Nanobody designs against an Arcanobacterium PTS sugar transporter

Target, a PTS sugar transporter from Arcanobacterium (possibly a single domain): MRITEEVAAERPHLQAEEVVAACGGITNIRRIDGSISRITLFLFDMTLVDVLRLRQMGIYSVVIQKESVQLIIGPEAETLLYKIAEKFGNPEEKF

Starting nanobody, numbered sequentially along the chain: QVQLVESGGGLVQAGDSLRLSCAASGRTFSRYDMGWFRQALGKEREFVAVITWRDGDTYYTDSVKGRFTISRDNAKNTVYLQMNSLKPEDTAVYYCARREWVLESSRRRLTNKYYWGQGTQVTVSS

Co-folded model of the target and the binder:
């Protein structure tokens, strides 16, 4: 059985790898903060942000700040943060 | 506690090759990204290369692409930097780094944390 999206067009299915790539890749990211409706990626080199690519993914609002880019993506923001952490994060280990 | 010990630096001529090694001890496991940074005299420390733990993907700064190769041997807990076609501009102290992504679930924050080695000098004469 495959889970399919029946949500309105305003809820994009964002891929963690594509969002990270549009922000200059994993090596360009210093920190990611999440909230209910947005994620904020703090970057080493702001010139690597591909705003057009982010908008093509369906991200309706992209806010450029001095050392960060905010992606206002609605209720899936926390899910995207966790997908990024799952793909790139280090799991805890038992000893 | 993490300890990273670099070796393999030295004085070479332009066009030569060197292989740097970084032995990791303590709590370093195959489940951490490993990388190399360098710092030339009077300049800021700059990214050189990283190899990810999950997929083994590699990323390089533009000035070393095609010349440098990062690799890892998880059985020996060691990361390597093969440096070919060295140029005087590659002269720097090279630092091994362990990069850890930390998810702070109570704060919904994913952050980088770096652990550094002591560095090894690479000098390339013309």
């Amino acid at each position: 059985m495959r889970i399919t999206e029946e949500v309105a067009a305003e809820r994009p299915h964002l891929q963690a790898e594509e969002v990270v790539a549009a922000c200059g890749g994993i090596t360009n990211i210093r920190r990611i903060d999440g909230s209910i409706s947005r994620i904020t990626l703090f970057l080493f080199d702001m010139t690597l942000v591909d705003v057009l690519r982010l908008r093509q993914m369906g991200i309706y609002s992209v806010v450029i700040q001095k050392e960060s880019v905010q992606l206002i993506i609605g209720p899936e923001a926390e899910t995207l943060l966790y997908k990024i952490a799952e793909k790139f994060g280090n799991p805890e280990e038992k000893f | 506690q993490v300890q990273l010990v670099e070796s393999g630096g030295g004085l070479v001529q332009a066009g030569d090759s060197l292989r740097l090694s970084c032995a990791a001890s303590g709590r370093t496991f195959s489940r951490y990204d490993m990388g190399w940074f360098r710092q030339a005299l009077g300049k800021e420390r700059e990214f050189v290369a990283v190899i990810t733990w999950r997929d083994g993907d590699t990323y390089y700064t533009d000035s070393v692409k095609g010349r440098f190769t990062i690799s890892r041997d998880n059985a020996k807990n060691t990361v390597y930097l093969q440096m070919n076609s060295l140029k005087p501009e590659d002269t720097a102290v090279y630092y091994c780094a362990r990069r850890e992504w930390v998810l702070e679930s109570s704060r919904r924050r994913l952050t980088n944390k770096y652990y550094w080695g002591q560095g090894t000098q690479v000098t390339v004469s013309s």

All complexes described here are computer models, and every binding outcome is a prediction drawn from them rather than a measurement.

1. Phe29Tyr/Glu100Phe/Leu110Pro is predicted to bind worse than the starting nanobody, which is the first reference. The replacements add a hydroxyl in CDR1 and, in CDR3, exchange an acid for an aromatic ring and remove a backbone NH. Neither sequence has a reliable placement on the target, so contacts cannot explain the result. The reference stands.

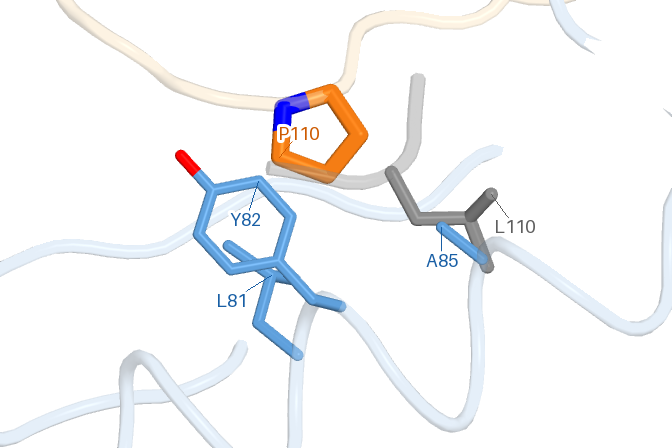
Leu110Pro near target Leu81, Tyr82 and Ala85, with the old binder laid onto the new pose; the old side chain is gray, the new one orange and the target's residues blue. Here and below, any dashes link polar atoms that lie close in one sampled model; the discussion ignores those that don't recur across predictions.

2. Arg109Pro/Leu110Val has a negative predicted effect. Proline and β-branched valine restrict the CDR3 backbone, and a positive charge is removed. The binding position remains uncertain, leaving no contacts to interpret, and the starting sequence is kept.

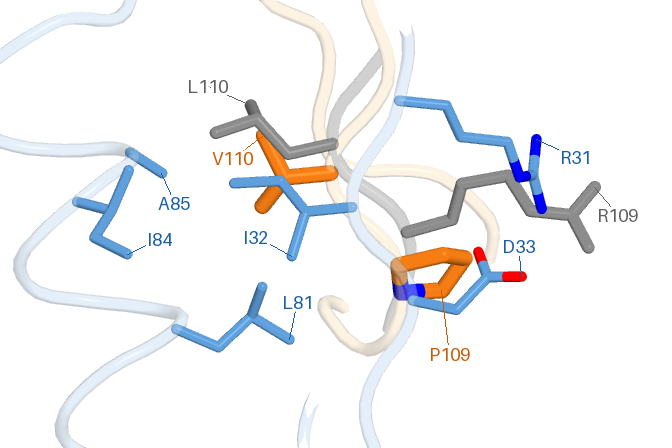
Leu110Val and Arg109Pro with target Arg31, Ile32, Asp33, Leu81, Ile84 and Ala85.

3. Asp33Glu/Tyr59Leu/Glu100Asp is predicted to be helpful. A defined complex now emerges. Binder Leu59, in CDR2, rests against target Thr27, Asn28 and Phe44, while Glu33 in CDR1 grazes target Ile26 and Thr27. Asp100 in CDR3 lies near target Glu93, a potentially repulsive pairing. The gain cannot be assigned to any one replacement, and all three enter the new reference.

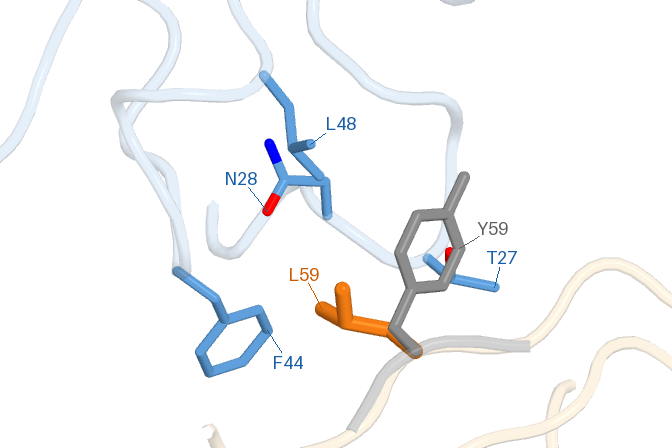
Tyr59Leu beside target Thr27, Asn28, Phe44 and Leu48, with the old binder laid onto the new pose.

4. With Leu110Phe, predicted binding is about unchanged. This CDR3 residue makes a main-chain hydrogen bond with Ile32 on a target strand, and its side chain lies against target Ile32, Ile84 and Ala85. Phenylalanine preserves all of this and also reaches target Phe88 and Gly89. The hydrophobic patch seems to have room for a ring without rewarding it, so the reference keeps leucine.

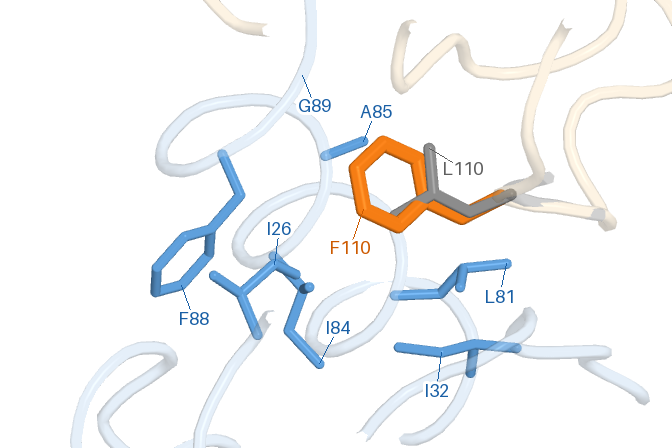
Leu110Phe among target Ile26, Ile32, Leu81, Ile84, Ala85, Phe88 and Gly89.

5. Thr52Ser is predicted to bind much better. Either side chain at this CDR2 position only brushes target Ile26 and Thr27, and the differences appear elsewhere. Binder Glu33 now packs against target Ile26 and binder Leu103 against target Leu81, while binder Arg31 gives up contacts with target Gly89 and Asn90. Removing the methyl group may let the neighboring loops settle more closely. This design becomes the reference.

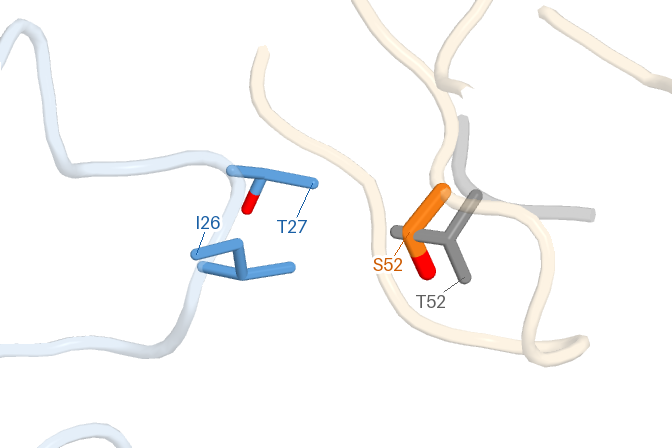
Thr52Ser next to target Ile26 and Thr27.

6. For Leu59Tyr/Asp100Glu/Arg107Thr, the predicted effect is strongly negative. Binder Tyr59 hydrogen-bonds to the backbone of target Phe44 and touches Asp45, but leaves Thr27. Position 100 stays in marginal contact with target Asn90. In CDR3, Arg107 had lain against target Tyr82 and bonded to it through its own backbone, whereas threonine only skims target Gly34. Packing is also lost between binder Glu33 and target Ile26, and between binder Phe47 and target Phe44. Any of these changes could contribute, and none is kept.

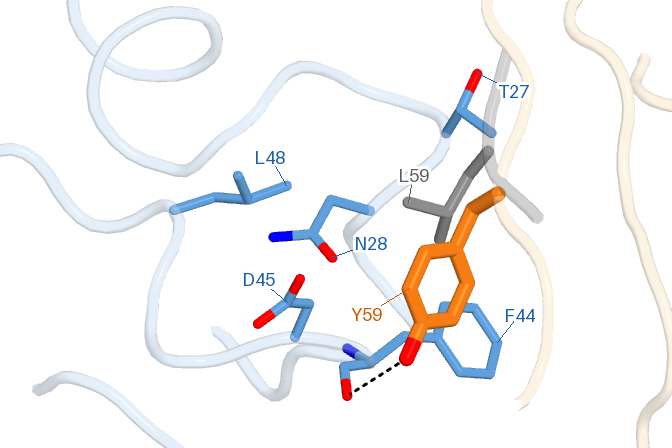
Leu59Tyr with target Thr27, Asn28, Phe44, Asp45 and Leu48.

7. Ser52Asn/Arg108Phe is predicted to be very harmful. In CDR3, Phe108 retains the main-chain hydrogen bond with target Gly34, but trades arginine's salt bridge to target Glu78 for packing against Gly34, Glu78, Leu81 and Tyr82. Asn52 makes no more contact than serine, and the packing gained with Thr52Ser disappears. The missing charge, the extra bulk at 52, or both may be responsible. The reference is unchanged.

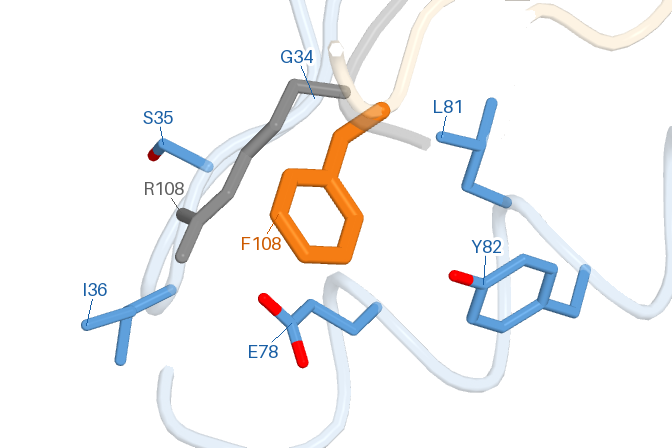
Arg108Phe with target Gly34, Ser35, Ile36, Glu78, Leu81 and Tyr82.

8. Predicted binding is far weaker with Arg109Asn/Leu110Ile. In the reference, binder Arg109 forms a salt bridge with target Asp33 and lies against target Arg31 despite their shared charge, while Leu110 bonds to the same strand at Ile32. The new design cannot be placed with confidence. Asparagine lacks the charge for that bridge, and isoleucine's branch near the backbone may fit less well than leucine or phenylalanine, but the effects are not separated. Both replacements are dropped.

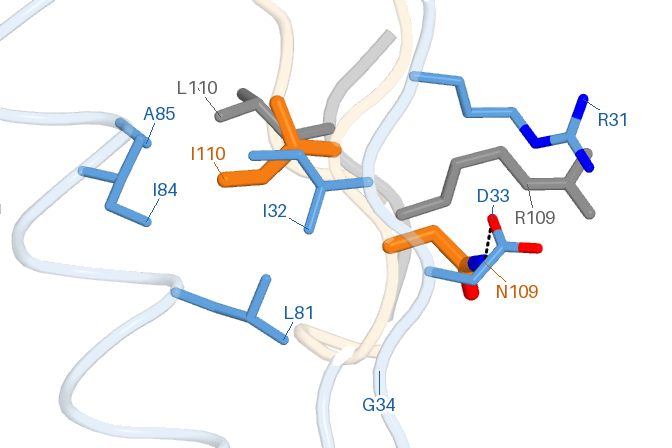
Leu110Ile and Arg109Asn with target Arg31 through Gly34, Leu81, Ile84 and Ala85.

9. Asn112Gln is predicted to bind worse. Asparagine at this CDR3 position hardly meets target Arg30, whereas the longer glutamine packs against it and hydrogen-bonds to the backbone of target Ile29. Binder Trp53 also gains contact with target Phe88. However, binder Arg99 loses its bonds to the backbone of target Ile26 and Ile29, and binder Phe47 leaves target Phe44. Glutamine may be competing with a more valuable partner for the same stretch of backbone. The reference retains Asn112.

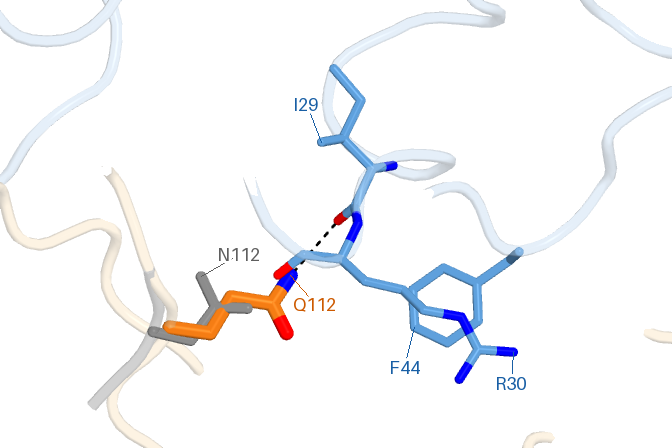
Asn112Gln beside target Ile29, Arg30 and Phe44.

10. Ser52Tyr/Leu103Met has a large negative predicted effect. Leu103, in CDR3 of the reference, sits against Leu81, Tyr82 and Ala85 on a target helix, and the new design has no dependable pose to compare. Crowding by tyrosine would fit the poorer predictions with threonine and asparagine at 52, although flexible methionine may also cost something. Neither is carried forward.

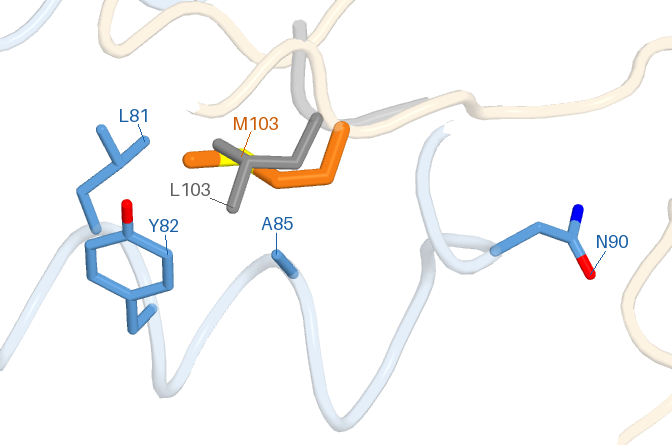
Leu103Met with target Leu81, Tyr82, Ala85 and Asn90.

11. Leu59Phe/Asp100Gly is predicted to bind much worse. Binder Phe59 stays on target Thr27 but exchanges Phe44 for Asn28 and Leu48. Gly100, like aspartate, is only just in contact with target Asn90. CDR1 contacts rearrange: Glu33 gains hydrogen bonds to target Thr27, Tyr32 replaces Phe29 against target Asn90, and Arg31 loses its bond to the backbone of target Glu86. The ring may be too bulky, or glycine may loosen CDR3. The reference stays.

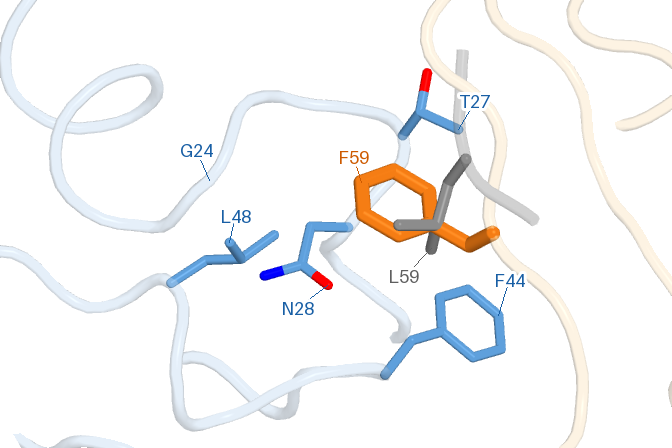
Leu59Phe with target Gly24, Thr27, Asn28, Phe44 and Leu48.

12. Leu103Phe/Leu110Phe/Asn112Pro is predicted to be harmless, with no clear gain. Binder Phe103 meets the same helix residues as leucine, Phe110 again extends to target Phe88 and Gly89, and Pro112 packs against target Arg30 and Arg31. Binder Arg109 also moves away from the like charge of target Arg31. The combination is tolerated, but its added contacts do not translate into a better prediction, and it is not adopted.

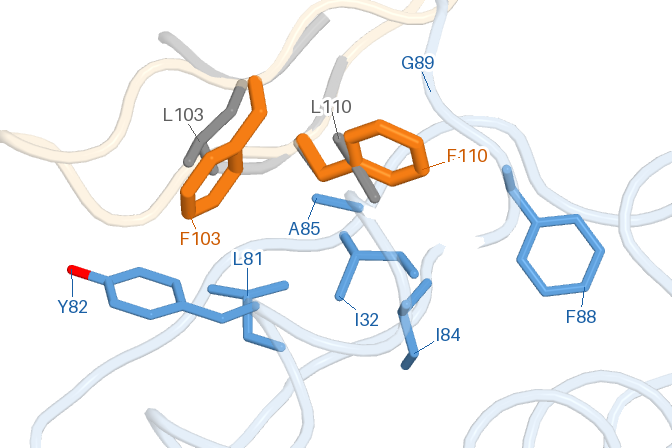
Leu110Phe and Leu103Phe with target Ile32, Leu81, Tyr82, Ile84, Ala85, Phe88 and Gly89.

13. Thr58Gln/Asp100Asn makes predicted binding much weaker. The binder shifts on the target. Position 58 in CDR2 loses its light touch on target Thr27, and position 100 now brushes target Gly34 instead of Asn90. Binder Phe29, Arg31 and Phe47 lose contacts with target Asn90, Glu86 and Phe44, respectively. Since neither replaced residue had much direct contact, a role in holding loop shape is plausible. The reference is retained.

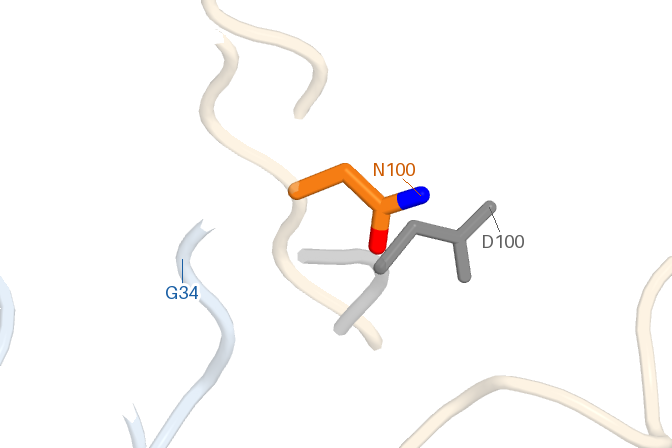
Asp100Asn near target Gly34, with the old binder laid onto the new pose.

14. Leu59Tyr, this time alone, is predicted to be strongly harmful. Tyrosine hydrogen-bonds to the backbone of target Gly24 and lies against Thr27, Asn28 and Leu48 rather than Phe44. Binder Arg31 and Val102 gain contacts with target Asn90 and Glu92, but binder Glu33 comes off target Ile26 and binder Leu103 off target Leu81. Together with designs 6 and 11, this suggests that a ring at 59 disturbs the wider fit, even when it brings a hydrogen bond. Leucine stays.

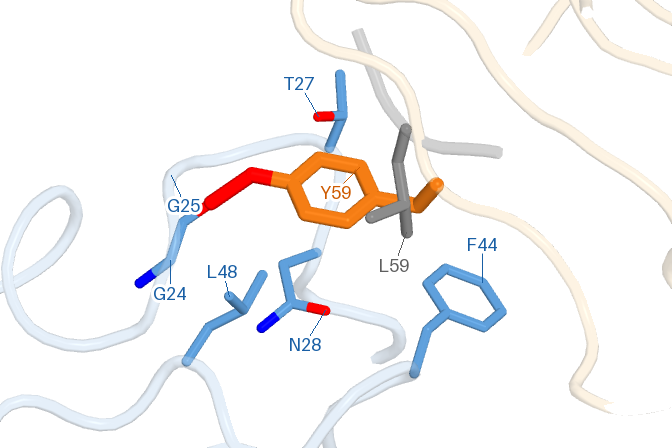
Leu59Tyr with target Gly24, Gly25, Thr27, Asn28, Phe44 and Leu48.

15. The predicted effect of Leu59Ile/Asn112Pro is positive. Binder Ile59 packs against target Thr27 and Asn28, where leucine met Thr27 and Phe44, so the position remains compact and aliphatic. Pro112 turns a faint contact with target Arg30 into packing against Arg30 and Arg31, and may stiffen CDR3. Proline was also present in the neutral design 12, and neither replacement is tested alone, so the credit is unresolved. Both pass into the new reference.

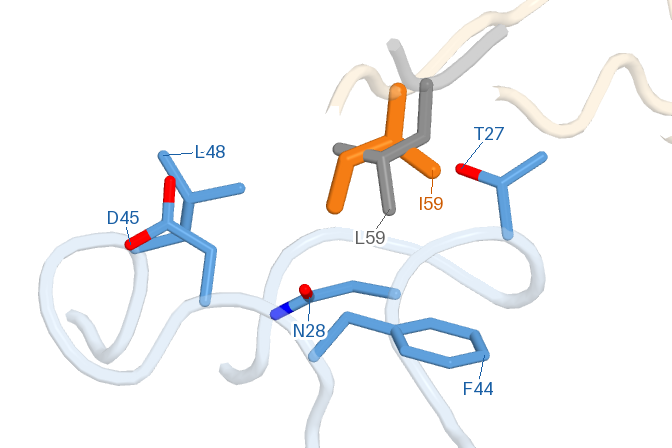
Leu59Ile with target Thr27, Asn28, Phe44, Asp45 and Leu48.

16. Thr58Ser/Lys113Ile is predicted to be harmful. Serine keeps the slight contact with target Thr27. In CDR3, Lys113 had formed a salt bridge with target Glu93, while isoleucine finds no lasting partner. Binder Arg108 gains packing against target Ser35. The missing bridge is the likelier cause, though serine's effect is not isolated. The reference does not change.

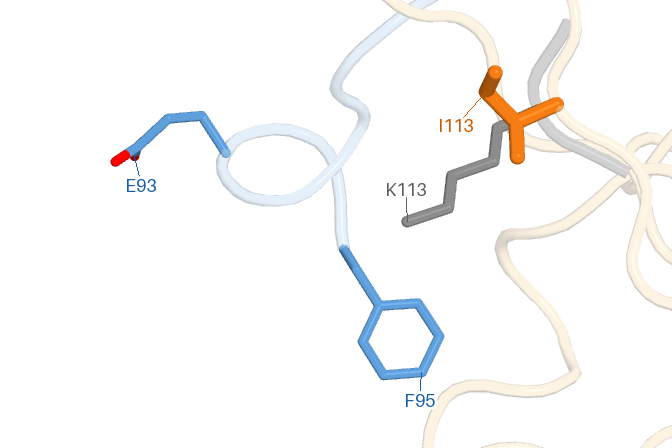
Lys113Ile near target Glu93 and Phe95.

17. With Phe29Gln/Arg99Tyr, the nanobody is predicted to bind far worse. Binder Phe29 in CDR1 only grazes target Asn90, but Arg99 in CDR3 hydrogen-bonds to the backbone of target Ile26, Thr27 and Ile29. No trustworthy pose remains after the replacements. Tyrosine cannot reproduce arginine's spread of hydrogen-bond donors, which is a plausible cause, although Phe29 may also support the shape of CDR1. The design is set aside.

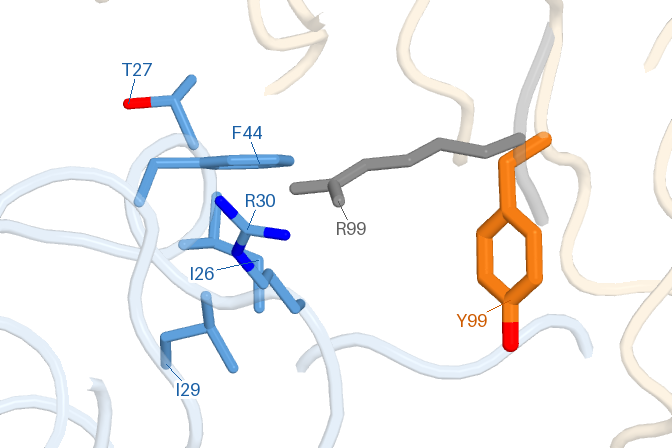
Arg99Tyr with target Ile26, Thr27, Ile29, Arg30 and Phe44, the variant laid onto the earlier design's pose.

18. Trp53Tyr gives weaker predicted binding. This CDR2 residue sits at the rim of the interface, where tryptophan lightly touches target Lys87 and tyrosine lightly touches Lys87 and Phe88. Binder Tyr32 and Leu110 gain packing against target Asn90 and Leu81, but binder Arg31 loses its hydrogen bond to the backbone of target Lys87. The larger ring may help position CDR1, though the contacts do not settle this. The reference keeps tryptophan.

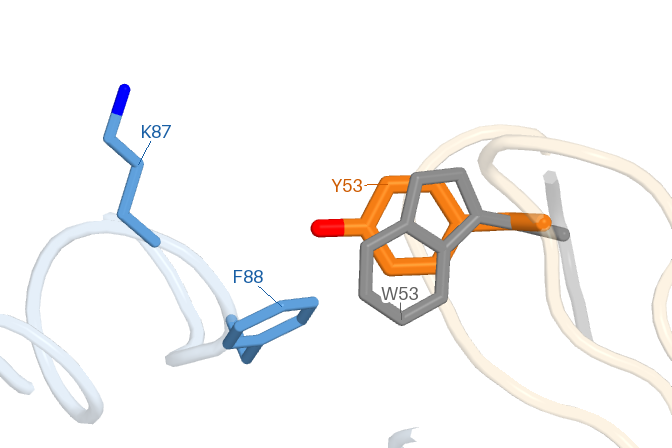
Trp53Tyr beside target Lys87 and Phe88.

The best design overall is design 15, which carries Asp33Glu/Thr52Ser/Tyr59Ile/Glu100Asp/Asn112Pro relative to the start. It has a confidently modeled interface and is predicted to bind far better than the starting nanobody.

Final sequence: QVQLVESGGGLVQAGDSLRLSCAASGRTFSRYEMGWFRQALGKEREFVAVISWRDGDTIYTDSVKGRFTISRDNAKNTVYLQMNSLKPEDTAVYYCARRDWVLESSRRRLTPKYYWGQGTQVTVSS

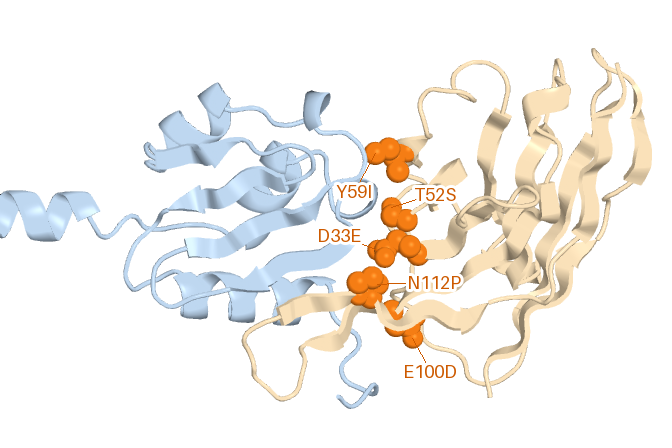
The whole final complex, with the target pale blue, the binder pale orange and the side chains that differ from the start as orange spheres.

The predictions favor an interface carried mainly by CDR3. Binder Arg108 and Leu110 pair through their main chains with Gly34 and Ile32 of the target strand, and Arg99 supplies hydrogen bonds to the target backbone at Ile26, Thr27 and Ile29. Hydrophobic side chains at binder 103 and 110 cover the helix face from target Leu81 to Ala85. Leucine suffices at both, and phenylalanine is tolerated. Pro112 suits the surface of target Arg30 and Arg31. Binder Trp101 and Val102, never varied, add packing around target Ile26 to Arg31 and Glu93 to Phe95.

Positive side chains are favored opposite the target's acids, with binder Arg109 facing Asp33 and Lys113 facing Glu93. The final model also pairs binder Arg54 with target Glu17 and binder Lys65 with target Asp45. Near target Ile26 to Asn28, the predictions favor modest size: serine at binder 52 and isoleucine or leucine at 59. At the rim, tryptophan is preferred to tyrosine at 53. Aspartate at 100, which bonds to target Asn90 in the final model, appears in every improved design despite its closeness to target Glu93.

The predictions argue against aromatic rings at binder 59, anything larger than serine at 52, and glutamine at 112. Designs that remove arginine from 99 or 107 to 109, or lysine from 113, also fare worse, though always in company with another replacement. An added contact or hydrogen bond is not favored when it comes at the expense of the existing fit.